# Mutations in a minibinder against L antigen family member 3

The binder covered a surface of L antigen family member 3 from Flustrina made up of an exposed β-strand and the helix beside it. The first helix of this 89-residue minibinder lay across both elements, while its second strand paired with the target strand.

Target sequence: MSMDLTATSKPLLTANVCIPFFTDKDAEIAYNTLRVDKEPPRGGCVKTLSVEGKNLNISYTATDPKKLRVGINSFMDSLTLVIETIQMFGGSIDT

Starting binder: MKRRKLKMRIKRTLPGFDLSAQRFAFELLRELIGRYATSVDLYIEPNDDELVLQFSLEFEGDEEELEEIEEEVEEEIEEAVREYLRRRR

All structures and binding effects described here were computed, not measured. Every mutation was made in the binder, and each mutant was compared with its parent, the best design up to that point.

## Leu29 to Phe and Ile33 to Leu

Mutating Leu29 to Phe and Ile33 to Leu was predicted to boost binding. Leu29 had touched the target's Val17, whereas Phe29 also reached Ile72 and Met76, bridging the target's strand and helix. Leu33 kept target Ile72 but gave up Leu68. Fuller coverage of this hydrophobic patch plausibly explained the gain, although the mutations were not separated. This mutant became the parent.

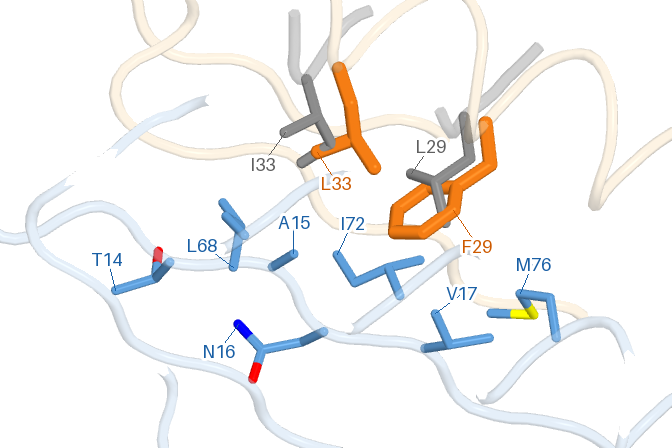
Leu29 to Phe and Ile33 to Leu near target Val17, Leu68, Ile72 and Met76, with old side chains gray, new ones orange and target residues blue. These views use one predicted model apiece and draw its polar contacts as dashes; the description keeps to bonds found in a majority of the models.

## Gln22 to Trp, Leu33 to Tyr and Thr38 to Ser

Predicted affinity decreased sharply with Gln22 to Trp, Leu33 to Tyr and Thr38 to Ser. Trp22 gained packing against target Ile19 and Ile83, but Tyr33 traded Ile72 for Leu68 and Arg69. Ser38 lost the threonine's contact with target Leu13 and backbone hydrogen bond to Thr14, suggesting that the paired strands had frayed. The parent was retained.

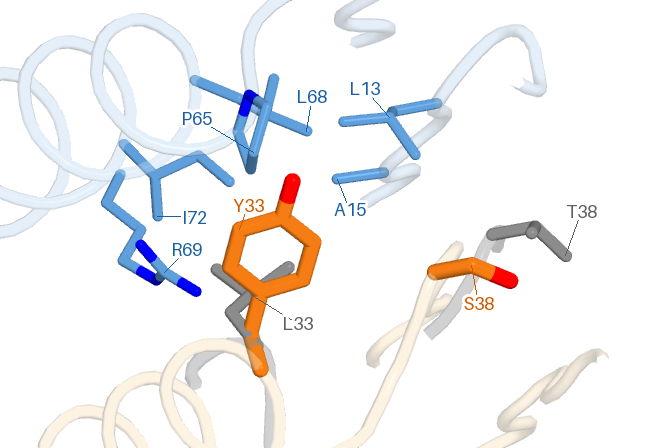
Leu33 to Tyr and Thr38 to Ser near target Leu13, Leu68, Arg69 and Ile72.

## Arg30 to Leu, Leu33 to Phe and Thr38 to Ser

The combination of Arg30 to Leu, Leu33 to Phe and Thr38 to Ser was computed to be highly unfavorable. The binder shifted on the target. Leu30 could not keep the arginine's salt bridge to target Asp77, Phe33 left Ile72 for Leu13 and Pro65, and Ser38 again lost its hold on Thr14. Both mutants with an aromatic residue at position 33 also carried Ser38, so these effects remained confounded.

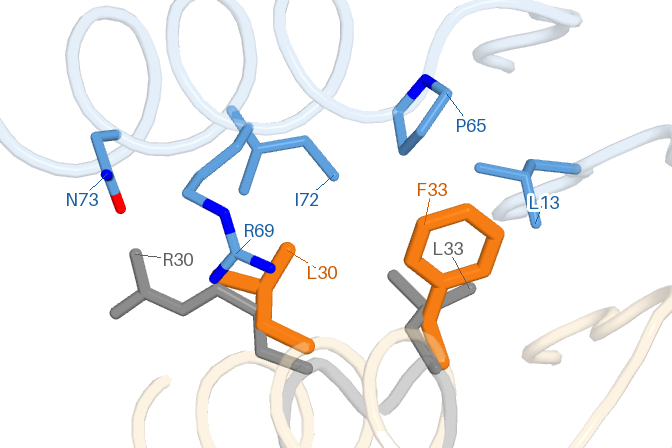
Arg30 to Leu and Leu33 to Phe near target Leu13, Pro65, Ile72 and Asn73, with the old binder laid onto the new pose.

## Phe26 to Glu and Ile44 to Lys

Together, Phe26 to Glu and Ile44 to Lys were predicted to diminish binding severely. The mutant could not be placed reliably on the target. Phe26 had nestled among target Ile19, Met76, Leu79 and Ile83, and Ile44 had rested on Pro20. Charges on these nonpolar surfaces would probably shed water without compensation.

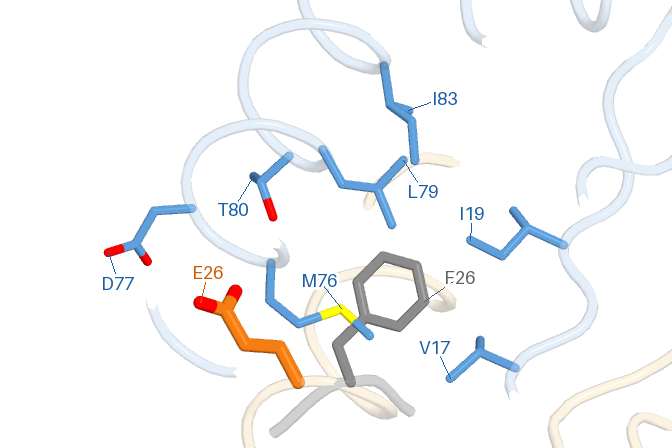
Phe26 to Glu near target Ile19, Met76, Leu79 and Ile83, with the mutant laid onto the parent's pose.

## Leu33 to Glu and Asp41 to Leu

With Leu33 to Glu and Asp41 to Leu, predicted affinity was far lower. The binding mode again became uncertain. A carboxylate replaced the nonpolar side chain facing target Ile72, and a leucine replaced the hydrogen-bonding partner of target Asn16. Either mismatch could have been responsible.

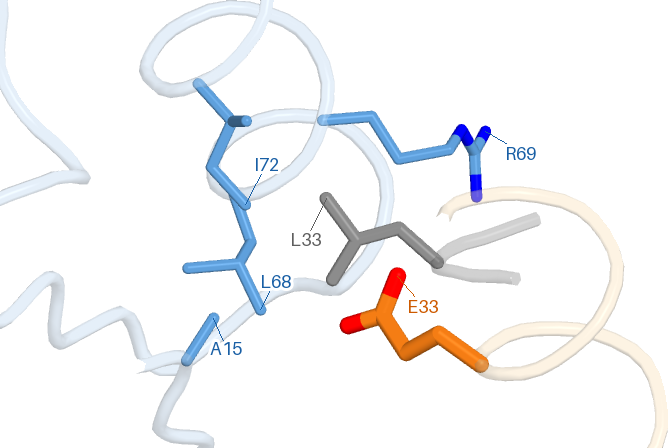
Leu33 to Glu near target Ala15, Leu68, Arg69 and Ile72.

## Glu31 to Asp and Leu42 to Met

Changing Glu31 to Asp and Leu42 to Met was predicted to be deleterious. Position 31 made no lasting target contact with either residue. Met42 preserved the backbone hydrogen bonds to target Asn16 and Cys18 and added packing against Val17, so the contacts did not explain the decline.

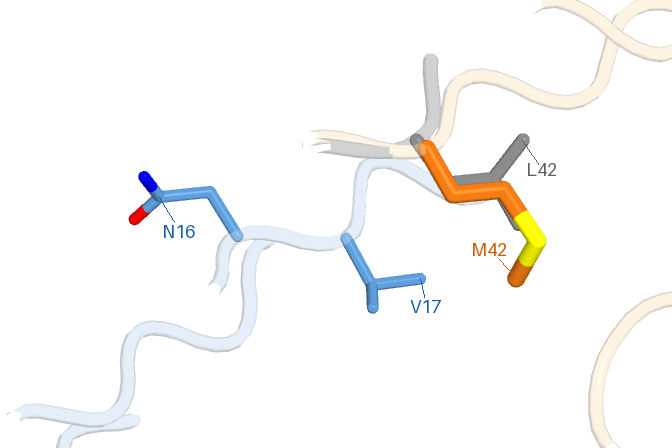
Leu42 to Met beside target Asn16 and Val17.

## Leu33 to Ala and Leu42 to Val

Predicted affinity also decreased for Leu33 to Ala with Leu42 to Val. Ala33 only grazed target Ala15, Leu68 and Ile72 and may have been too short for the site. Val42 maintained strand pairing and touched target Val17. Nearby packing rearranged, with the binder's Phe26 losing target Ile19 and Ile83.

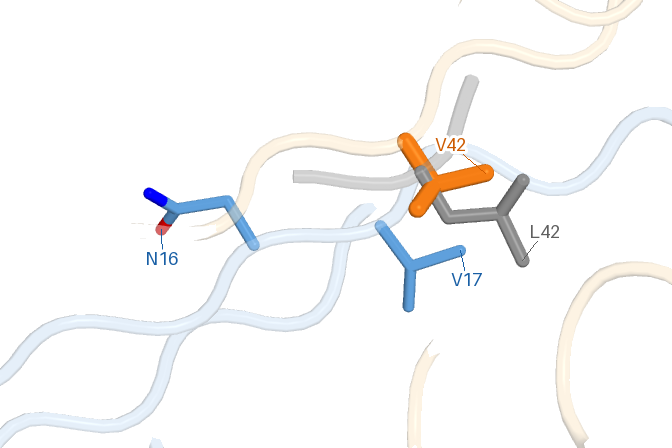
Leu42 to Val beside target Asn16 and Val17.

## Gln22 to Asp and Leu42 to Ile

Gln22 to Asp, paired with Leu42 to Ile, was computed to be strongly unfavorable. No dependable complex emerged. Gln22 had lain at the edge of target Ile19, Pro20, Ile83 and Gln87, a largely nonpolar site that might poorly suit a short acidic side chain. However, every replacement of Leu42 occurred in a poorer mutant, so Ile42 could also have contributed.

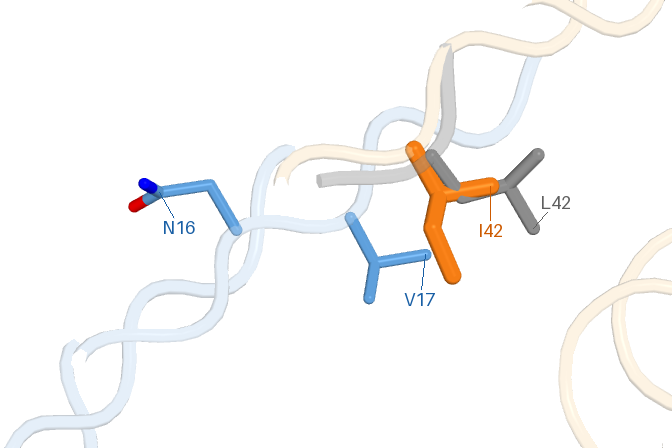
Leu42 to Ile beside target Asn16 and Val17.

## Leu33 to Val and Asp41 to Asn

The mutant carrying Leu33 to Val and Asp41 to Asn had essentially unchanged predicted affinity. Val33 contacted target Leu68 as well as Ile72, and Asn41 preserved the hydrogen bond to Asn16. Added packing along the target strand may have been offset by loss of the salt bridge between binder Arg30 and target Asp77. Neither mutation was adopted here.

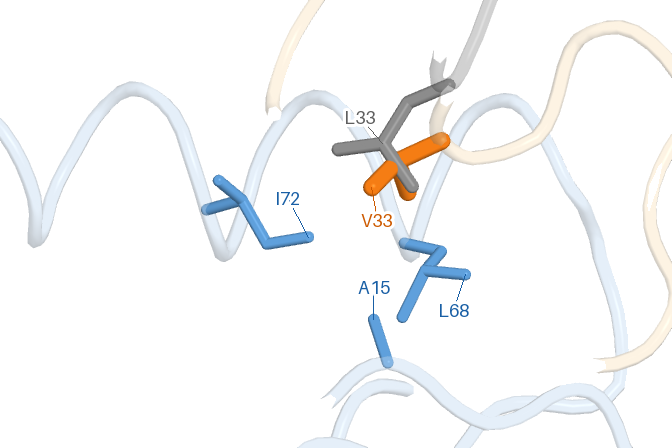
Leu33 to Val near target Ala15, Leu68 and Ile72.

## Leu19 to Val, Asp48 to Gly and Glu76 to Leu

Introducing Leu19 to Val, Asp48 to Gly and Glu76 to Leu was predicted to diminish binding. Val19, in the first helix, touched target Gln87 in place of Ile83 and Glu84. The other positions, in a loop and the second helix, had no persistent target contacts, although an effect on the binder's own fold could not be excluded.

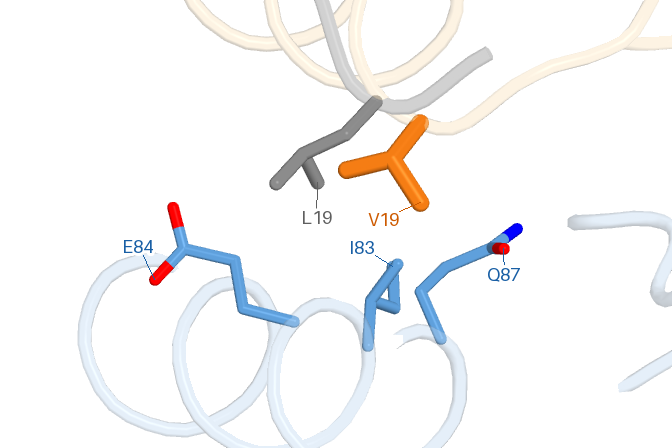
Leu19 to Val near target Ile83, Glu84 and Gln87.

## Gln22 to Arg, Arg23 to Lys and Phe26 to Leu

Predicted affinity increased with Gln22 to Arg, Arg23 to Lys and Phe26 to Leu. Where glutamine had made only glancing contact, Arg22 lay against target Ile19 and hydrogen-bonded to Gln87 and the Pro20 backbone. A long side chain with a polar tip appeared to suit this mixed site. Lys23 kept the salt bridge to target Glu84, while Leu26 retained Ile19 and Leu79 but released Met76 and Ile83. All three mutations were carried forward, with their individual contributions unresolved.

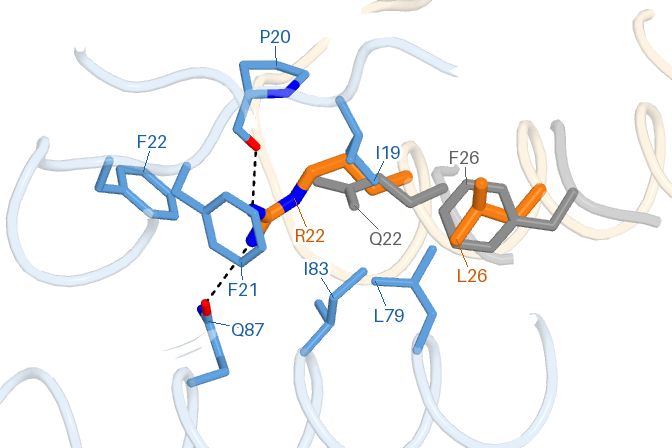
Phe26 to Leu and Gln22 to Arg near target Ile19, Pro20, Leu79, Ile83 and Gln87.

## Lys23 to Gln and Leu51 to Met

Replacing Lys23 with Gln and Leu51 with Met was computed to be unfavorable. Gln23 still touched target Thr80 but lost the salt bridge to Glu84, suggesting that the positive charge mattered. Met51, in the third strand, gave up only a marginal contact with target Pro20. The parent stayed as it was.

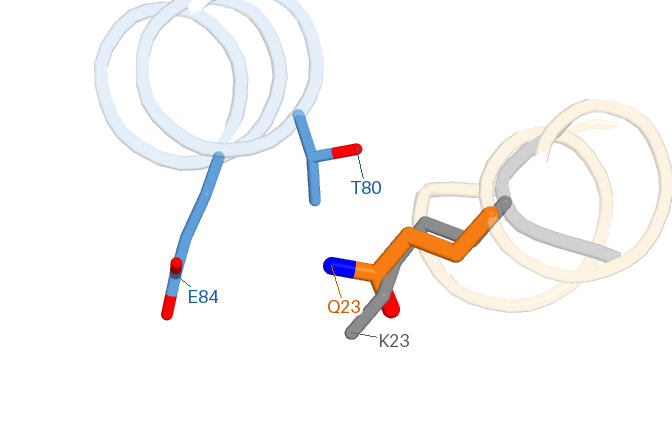
Lys23 to Gln near target Thr80 and Glu84.

## Leu19 to Ala and Leu33 to Val

Leu19 to Ala combined with Leu33 to Val was predicted to be beneficial. Ala19 lost target Ile83 but stayed against Glu84 and Gln87 and formed a backbone hydrogen bond to Gln87, which no longer bonded to binder Arg22. The small side chain may have allowed a closer approach. Val33 again contacted both Leu68 and Ile72 of the target. Its earlier appearance in a neutral mutant hinted at a role for Ala19, though the backgrounds differed. This mutant became the new parent.

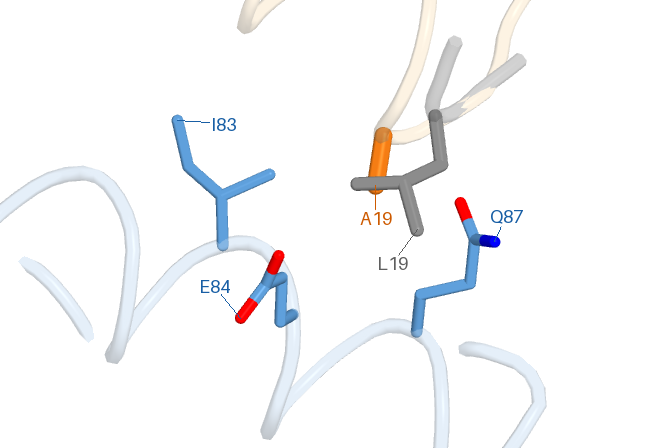
Leu19 to Ala near target Ile83, Glu84 and Gln87.

## Ala19 to Val and Tyr36 to Pro

The pair Ala19 to Val and Tyr36 to Pro was predicted to be neutral. Val19 packed against target Ile83 and Gln87 without the backbone hydrogen bond, and Pro36 lost the tyrosine's contact with target Pro65. Binder Arg30 meanwhile gained a hydrogen bond to target Asn73, perhaps compensating. The parent was kept.

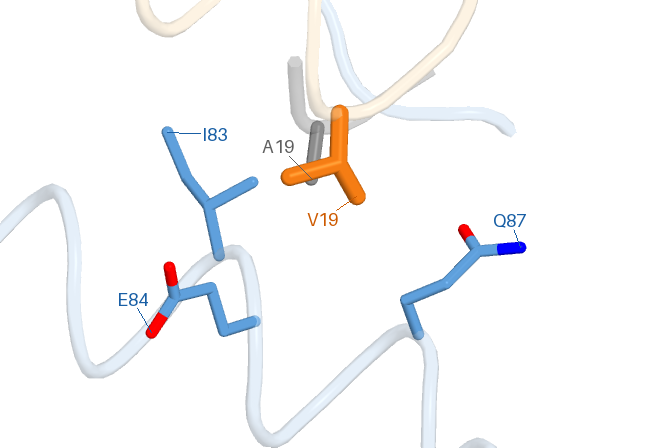
Ala19 to Val near target Ile83, Glu84 and Gln87.

## Ala19 to Met, Glu31 to Trp and Val40 to Glu

Predicted affinity was much lower after Ala19 to Met, Glu31 to Trp and Val40 to Glu. Met19 reached target Phe21 and Phe22, while binder Phe17 lost its contact with Phe21. Trp31 did not engage the target. Glu40 kept the backbone bonds to target Thr14 and Asn16, but glutamate favors strands less than valine does and may have been costly there.

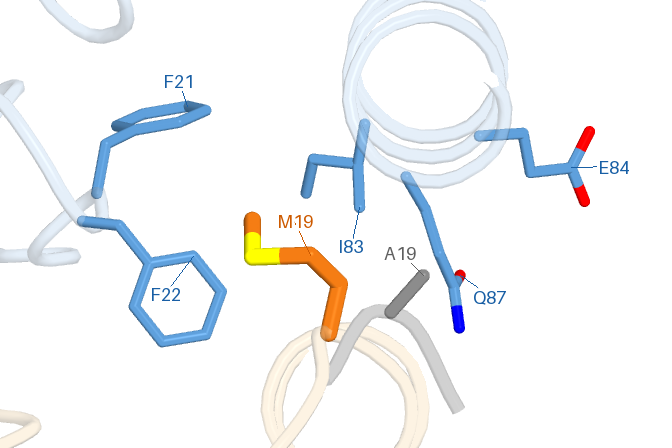
Ala19 to Met near target Phe21, Phe22, Ile83 and Gln87.

## Phe17 to Tyr and Arg30 to Gln

Mutation of Phe17 to Tyr and Arg30 to Gln was predicted to be deleterious. Tyr17, in a binder loop, hydrogen-bonded to the backbone of target Pro20 and Phe21 but no longer packed against Phe21. Gln30 bonded to target Asn73 and touched Met76. The new polar contacts perhaps failed to repay the lost aromatic packing.

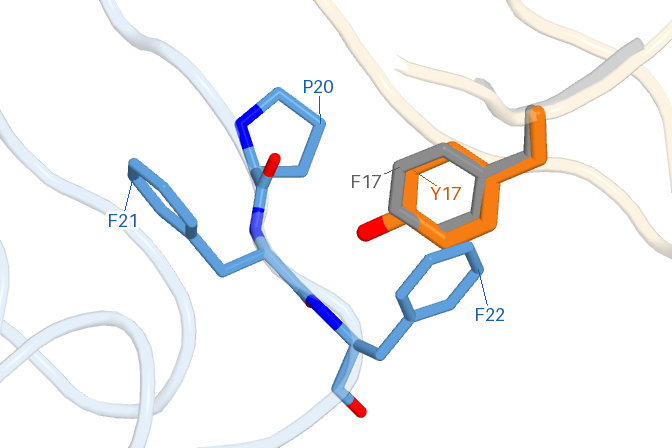
Phe17 to Tyr near target Pro20, Phe21 and Phe22.

## Lys23 to Glu, Glu27 to Asp and Arg30 to Met

Lys23 to Glu, Glu27 to Asp and Arg30 to Met were together predicted to diminish binding greatly. Glu23 abandoned target Thr80 and Glu84 and joined Asp27 in salt bridges to Arg69, while Met30 moved from Asn73 to Pro65 and Arg69. These distant partners indicated a displaced helix, possibly because the reversed charge at position 23 repelled target Glu84.

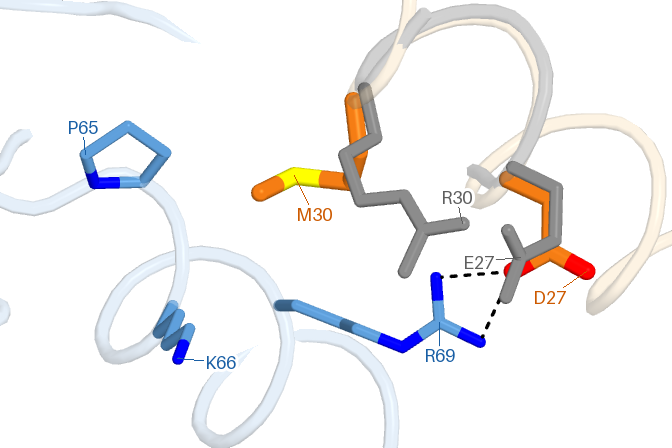
Arg30 to Met and Glu27 to Asp near target Pro65, Lys66 and Arg69, with the old binder laid onto the new pose.

## Arg30 to Asn and Pro46 to Ser

Arg30 to Asn with Pro46 to Ser left predicted affinity about the same. Asn30 hydrogen-bonded to target Asn73, against which the arginine had packed, and Ser46 only brushed target Pro20, on which the proline had rested. Both positions seemed to tolerate a small polar residue. Neither mutation was retained.

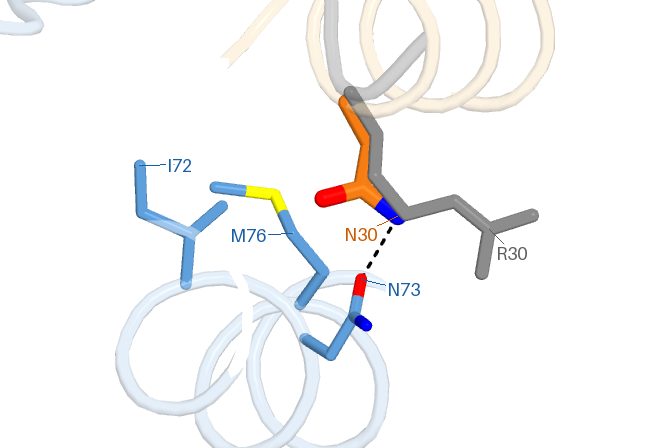
Arg30 to Asn near target Ile72, Asn73 and Met76.

## The resulting design

The best design overall carried Leu19 to Ala, Gln22 to Arg, Arg23 to Lys, Phe26 to Leu, Leu29 to Phe and Ile33 to Val. Its interface was modelled with confidence, and its predicted affinity was far higher than that of the starting binder.

Final binder: MKRRKLKMRIKRTLPGFDASARKFALELFRELVGRYATSVDLYIEPNDDELVLQFSLEFEGDEEELEEIEEEVEEEIEEAVREYLRRRR

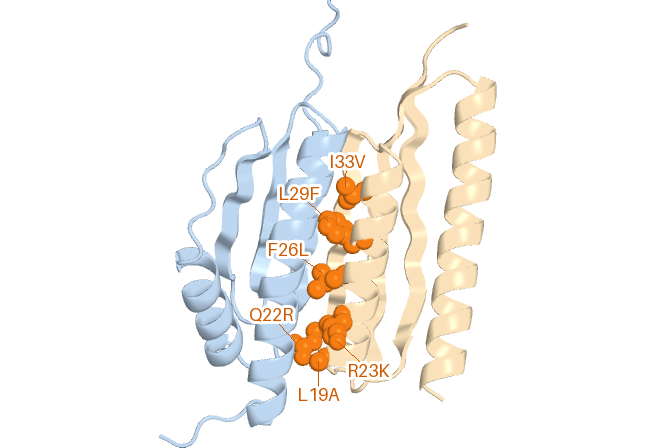
The final complex, with the target pale blue, the binder pale orange and side chains that differ from the start as orange spheres.

The predictions favored a hydrophobic center, with binder Leu26 against target Ile19, Met76 and Leu79, Phe29 spanning Val17 and Ile72, and a medium-sized aliphatic residue at position 33 against Leu68 and Ile72. Alongside it, binder residues 38 to 44 paired with target Thr14, Asn16 and Cys18. The better designs kept Thr38, Val40, Leu42 and Ile44, while position 41 accepted Asp or Asn.

At the rim, the predictions favored binder Phe17 against target Phe21 and Phe22, a small residue at position 19 near Gln87, Arg22 reaching the Pro20 backbone, a positive charge at position 23 opposite Glu84, and a polar residue at position 30 facing Asn73.

The steepest predicted losses accompanied acidic residues at binder positions 22, 23, 26, 33 or 40, bulky aromatics at position 33 together with Ser38, and nonpolar residues at positions 30 or 41. These appeared best avoided, although each was seen only alongside other mutations.